Target, a Toprim domain-containing protein from candidate division MSBL1: MLSSEALEEIEKILDEIRQISKEGTPIIVEGEKDEKSLRELDIKGPIYHISGNQKSTLNFLESLRGYEKVVVLTDFDQEGDKLARFSSKHLPKLGVDAELDLRKKLKKYVRKGVKDIEGLSKFFKREKLENSKDNSRVNQNP

Starting antibody Fv, with heavy (HC) and light (LC) chains each numbered sequentially: VH: QVQLVQSGAEVKKPGASVKVSCKAFGYTSTGKYMHWVRQAPGQGLEWVGWISLIKPKFNYAQKFQGRVTMTRDTSISTAYMELSRLRSDDTAVYYCARPSSYSNALAIWGQGTMVTVSS VL: DIQMTQSPSSVSASVGDRVTIACRASESYIPTTNWYQQRPGKAPQLLIYATAVLHSGVPSRFSGSGSGTDFTLTINSLQPEDFATYYCQQYNNGSMTFGGGTKLEIK

All structures and binding outcomes here were predicted by computer, not measured.

Design 1 made HC K32P in CDR-H1, where the lysine had rested against target E68. The variant was predicted to bind worse, and the starting sequence remained the baseline. It could not be placed reliably on the target, though proline may have distorted the loop.

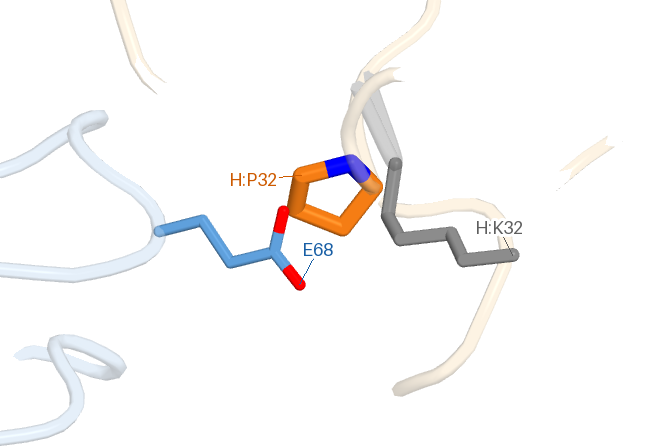
HC K32P near target E68, with the old side chain gray, the new one orange and target residues blue. Dashes in these pictures mark polar contacts in a single prediction; the text counts only contacts that most of the models share.

Design 2 made HC S103Y in CDR-H3, where the serine had sat against target G24. Relative to the baseline, the mutation seemed to strongly disfavor modelled complex formation and was dropped. No dependable binding geometry emerged, but the site may have been too tight for a ring.

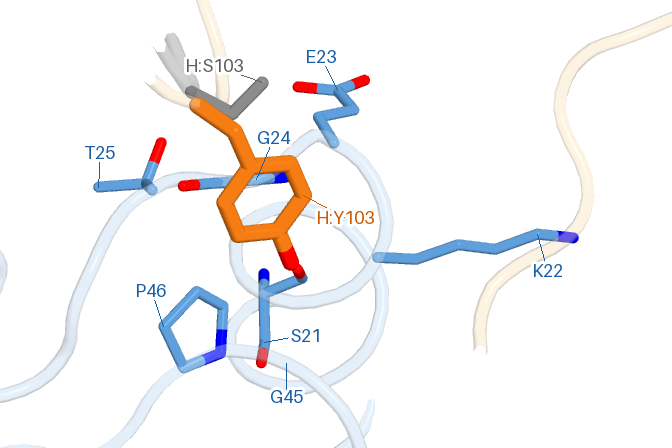
HC S103Y laid onto the baseline pose, near target E23, G24 and P46.

Design 3 combined HC Y33D with the framework mutation LC Y49W. HC Y33 had touched target G66 and E68, while LC Y49 had met target G24 and hydrogen-bonded to the K22 backbone. The pair yielded a binder expected to grip less firmly and was discarded. Its placement was uncertain and neither mutation was isolated, although aspartate may have repelled target E68.

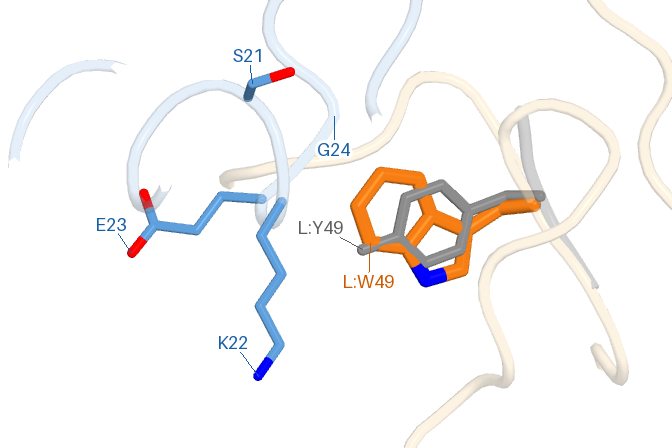
LC Y49W laid onto the baseline pose, near target S21 to G24.

Design 4 made HC Y102W in CDR-H3, replacing a tyrosine that had lain against target T25, E68 and K69. With this mutation the complex was computed to be less stable, so the tyrosine stayed. The new contacts were unresolved, but the larger indole may have fitted poorly.

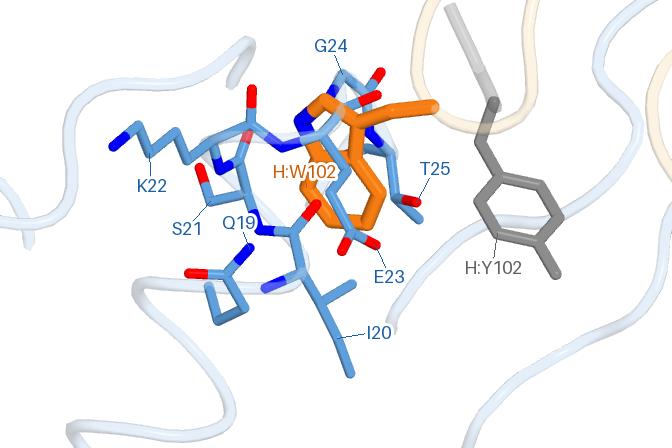
HC Y102W laid onto the baseline pose, near target Q19 to T25.

Design 5 paired HC S103E with LC Y49I. Both original residues had touched target G24, and the tyrosine had also bonded to the target K22 backbone. The prediction was a probable large impairment, and neither was kept. No reliable pose was found. A crowded glutamate or the missing tyrosine hydroxyl could have been responsible.

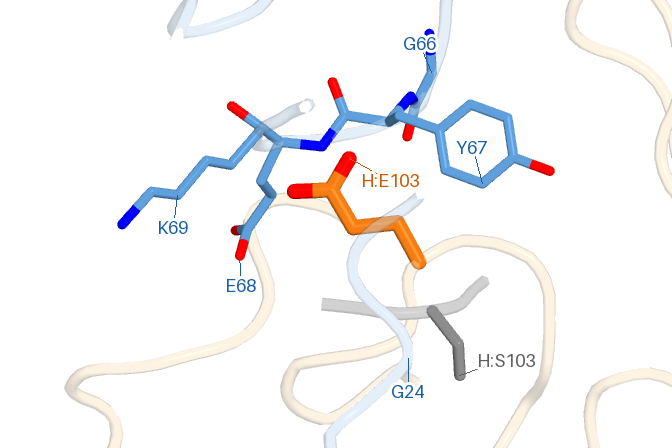
HC S103E laid onto the baseline pose, near target G24 and G66 to K69.

Design 6 combined HC K57F in CDR-H2 with LC T32N in CDR-L1. The lysine had only grazed target K93, L94 and G95, and the threonine had touched target Y48. This variant was predicted to bind far better and became the baseline. HC F57 settled against target K93 to G95, and LC N32 met target P46. HC W50, LC P31 and LC Y49 gained contacts with target R65, Y48 and E23, respectively. Trading a positive charge near target K93 for a nonpolar ring plausibly helped, though this design did not separate the mutations.

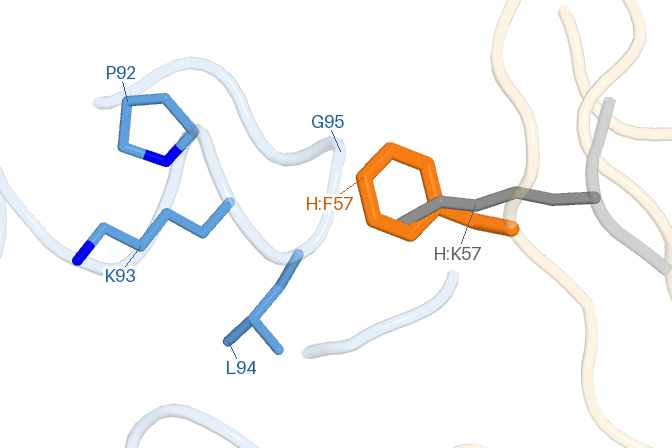
HC K57F beside target P92, K93, L94 and G95.

Design 7 made HC Y102A, removing the ring that had touched target T25, E68 and K69. Relative to the baseline, it appeared to disfavor predicted complex formation and was set aside. Alanine reached only target T25, suggesting that the ring was needed to span this patch.

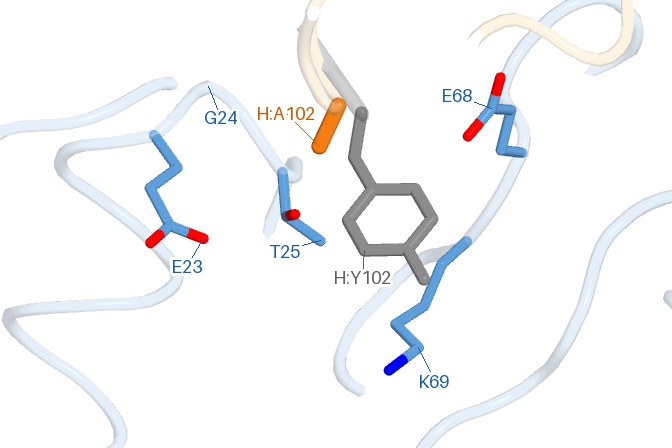
HC Y102A beside target T25, E68 and K69.

Design 8 joined LC P31R to LC N93G in CDR-L3. The proline had contacted target P46, I47 and Y48. The asparagine had touched target S63 and made a backbone hydrogen bond to R65. The resulting binder was modelled as gripping less firmly and was not retained. LC R31 formed a salt bridge with target E35, and LC G93 bonded backbone to backbone with target S63. The salt bridge may not have repaid the lost proline packing.

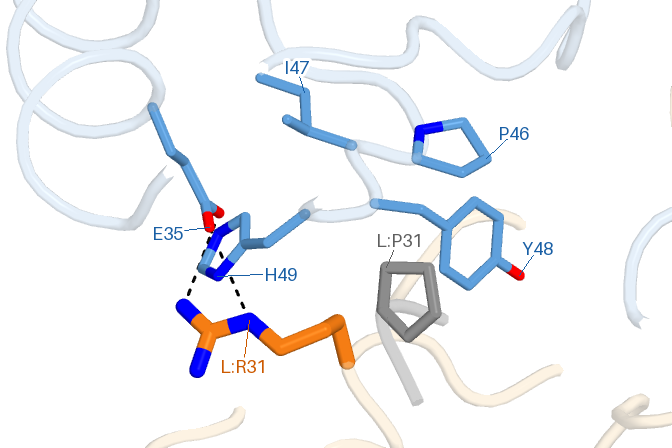
LC P31R beside target E35 and P46 to H49.

Design 9 applied HC S103Y to the updated baseline, where the serine still lay against target G24. The complex was predicted to be much less stable, and serine was kept. Tyrosine touched target E23, G24 and P46, but HC G31 lost its bond to target E68, HC Y102 left target K69, and LC Y49 left target E23. The ring probably made room by displacing its neighbors.

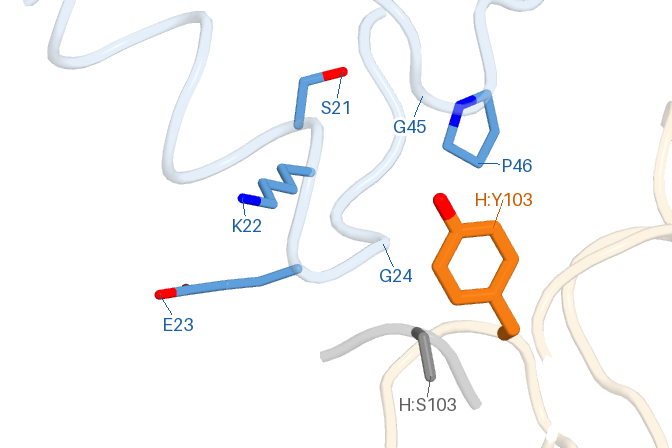
HC S103Y beside target E23, G24 and P46.

Design 10 made HC F57A, removing the ring that had covered target K93, L94 and G95. The computed verdict was a probable large impairment, so the baseline stood. Alanine held no lasting contact, and HC Y33, HC W50 and LC P31 lost their links to target G95, R65 and Y48, respectively. New contacts from LC Y29 and I30 did not compensate, which supported a role for the phenylalanine as an anchor.

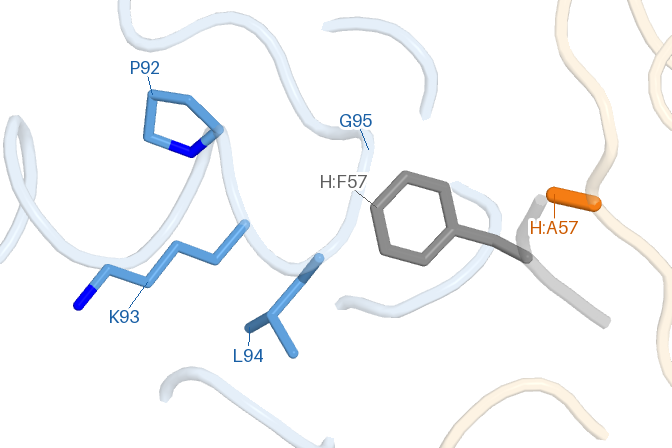
HC F57A beside target P92 to G95.

Design 11 combined HC Y33L and HC Y102S. HC Y33 had lain along target G66 to E68 and hydrogen-bonded to the G95 backbone, while HC Y102 had spanned target T25, E68 and K69. The variant was expected to bind worse and was dropped. Leucine touched target G66 and made a backbone bond to E68, serine bonded to target T25, and LC P31 lost target Y48. The new bonds apparently could not replace the aromatic surfaces, though each mutation's share was unclear.

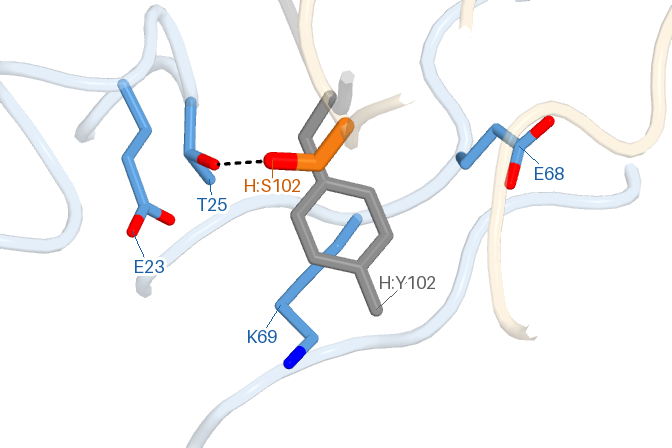
HC Y102S beside target E23, T25, E68 and K69.

Design 12 paired HC F57I with HC N104S. The phenylalanine had covered target K93 to G95, and the asparagine had touched target Y67. Against the baseline, the pair seemed to strongly disfavor computed complex formation and was rejected. Serine preserved the target Y67 contact, whereas isoleucine only brushed L94 and G95. Loss of the ring was the likelier cause, suggesting that hydrophobicity alone was insufficient.

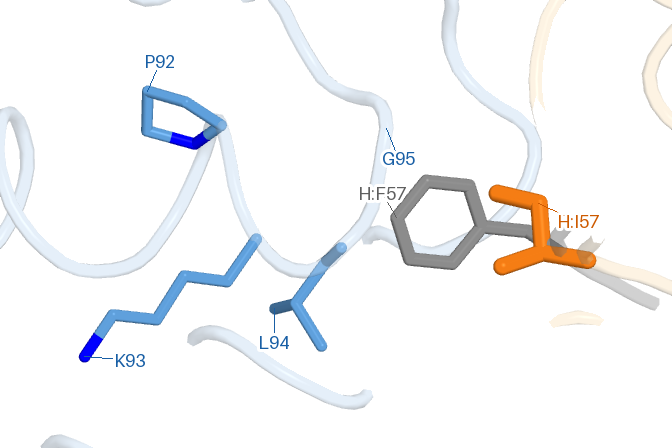
HC F57I beside target P92 to G95.

Design 13 combined LC N32H and LC N93G, at positions that had engaged target P46 and target S63 and R65, respectively. They yielded a binder predicted to grip about as firmly, leaving the baseline unchanged. Histidine kept target P46 and hydrogen-bonded to Y67, and LC Y29 and Y91 gained contacts, but glycine scarcely reached the target. Gains and losses may have cancelled. The result also hinted that LC P31R had been the costlier mutation in design 8.

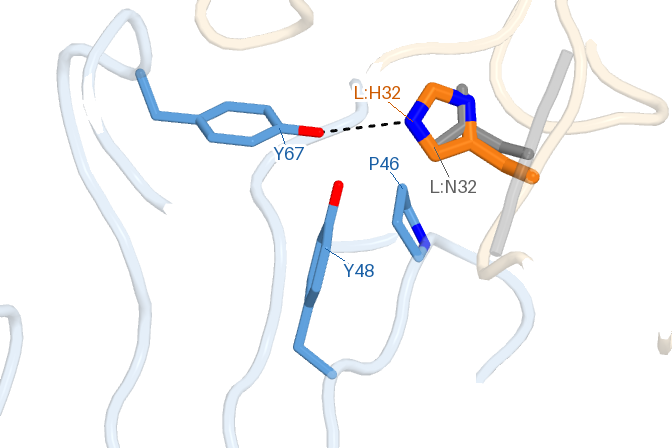
LC N32H beside target P46, Y48 and Y67.

Design 14 made LC I30L in CDR-L1, where the baseline's isoleucine had no consistent target contact. With leucine the complex was computed to be more stable, and this became the baseline. LC L30 nestled against target Y48, S63 and L64, and LC N32 gained target Y48, although HC W50 lost target R65. Branching farther from the backbone probably let the same nonpolar volume fit this partly hydrophobic patch.

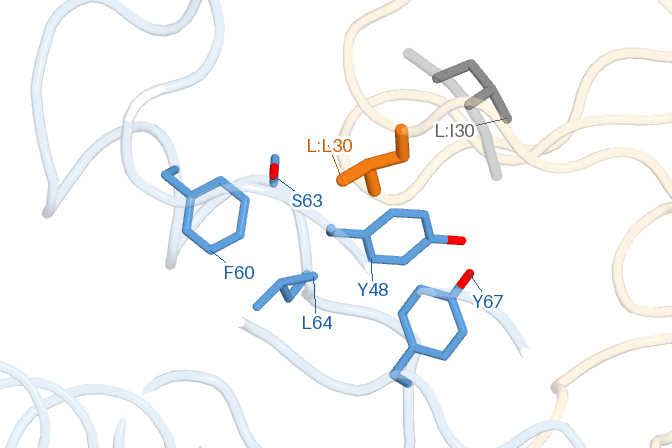
LC I30L beside target Y48, F60, S63 and L64.

Design 15 made HC S103T, adding a methyl group to the residue that had rested on target G24. The prediction was a probable impairment, so it was not carried forward. Threonine still touched target G24, but LC Y49 no longer did, while HC W50 regained target R65. Even this small addition may have crowded the site.

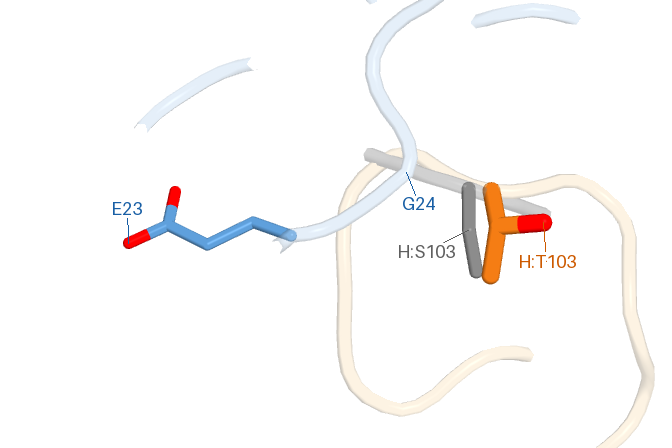
HC S103T beside target E23 and G24.

Design 16 combined LC V53F in CDR-L2 with LC N92F in CDR-L3. The valine had just skimmed target K22, and the asparagine had lacked a stable contact. The variant was predicted to bind better, and both mutations entered the baseline. LC F53 lay against target K22, K44 and G45, and LC F92 met target S63. The rings likely extended the interface over backbone and the nonpolar stems of the lysines, but neither was tested alone.

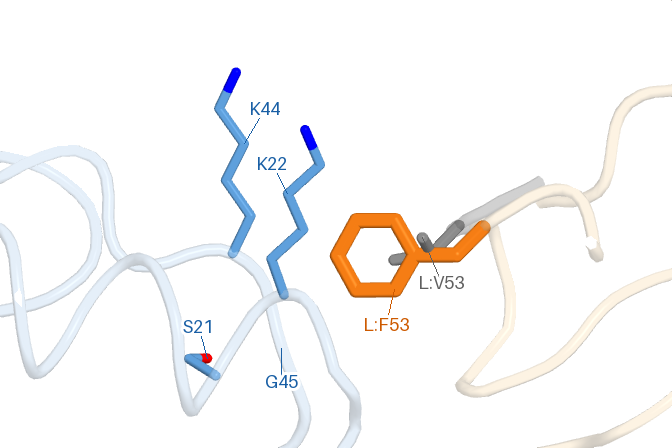
LC V53F beside target S21, K22, K44 and G45.

Design 17 paired HC S29G with HC G31A in CDR-H1. The serine had lightly touched target E68, and the glycine had made a backbone hydrogen bond to it. Relative to the baseline, the pair seemed to leave predicted complex formation essentially unaffected and was not adopted. HC G29 made no lasting contact, and HC A31 only grazed target E68. The contacts did not explain why losing the bond cost so little.

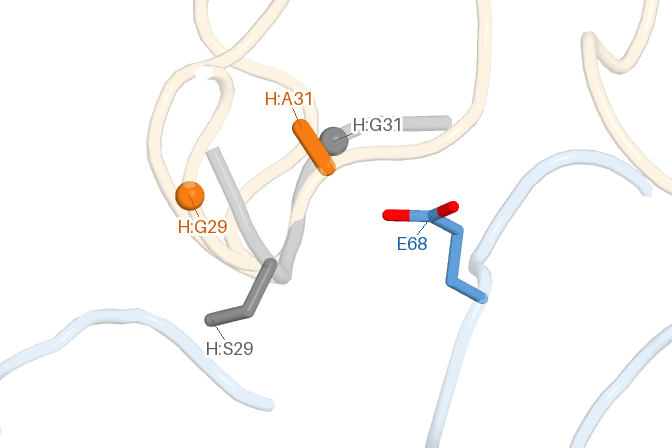
HC G31A and HC S29G beside target E68.

The best overall was design 16, carrying HC K57F and LC I30L, T32N, V53F and N92F. It was predicted to bind far better than the start, with a confidently modelled interface.

Its sequence was: VH: QVQLVQSGAEVKKPGASVKVSCKAFGYTSTGKYMHWVRQAPGQGLEWVGWISLIKPFFNYAQKFQGRVTMTRDTSISTAYMELSRLRSDDTAVYYCARPSSYSNALAIWGQGTMVTVSS VL: DIQMTQSPSSVSASVGDRVTIACRASESYLPNTNWYQQRPGKAPQLLIYATAFLHSGVPSRFSGSGSGTDFTLTINSLQPEDFATYYCQQYFNGSMTFGGGTKLEIK

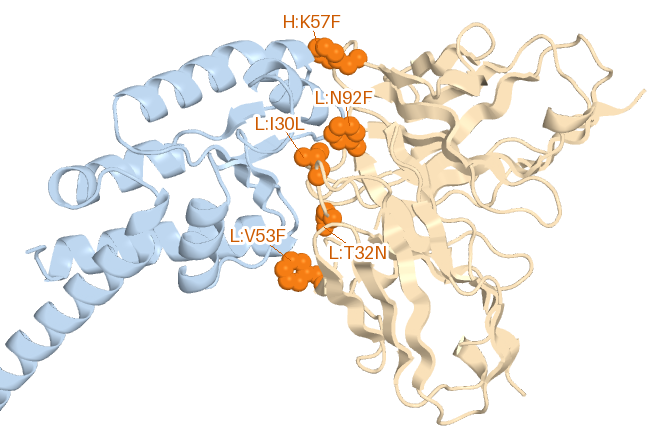
The final complex, with the target pale blue, the binder pale orange and side chains that differ from the start as orange spheres.

The predictions favored broad side chains laid against the target's loops and neighboring helices. The clearest case was phenylalanine at HC 57 on target K93 to G95, where variants with lysine, alanine or isoleucine fared far worse. They also favored leucine at LC 30 against target Y48 and L64 and, as a pair, phenylalanines at LC 53 and 92 against target K22, K44, G45 and S63. LC N32 ended up touching target P46 and hydrogen-bonding to Y48, though its own contribution was never isolated.

Among the original residues, the predictions favored tyrosine at HC 102 across target T25, E68 and K69, and a small serine at HC 103 against target G24. Paired mutations gave weaker support for keeping HC Y33 and LC Y49, which combined ring packing with bonds to the target backbone, and LC P31 on target Y48. LC Y91 lay along target R65 to Y67 but was never varied. The changes to avoid were added bulk at HC 103, a larger or smaller residue at HC 102, proline at HC 32, and new polar contacts made at the expense of existing packing.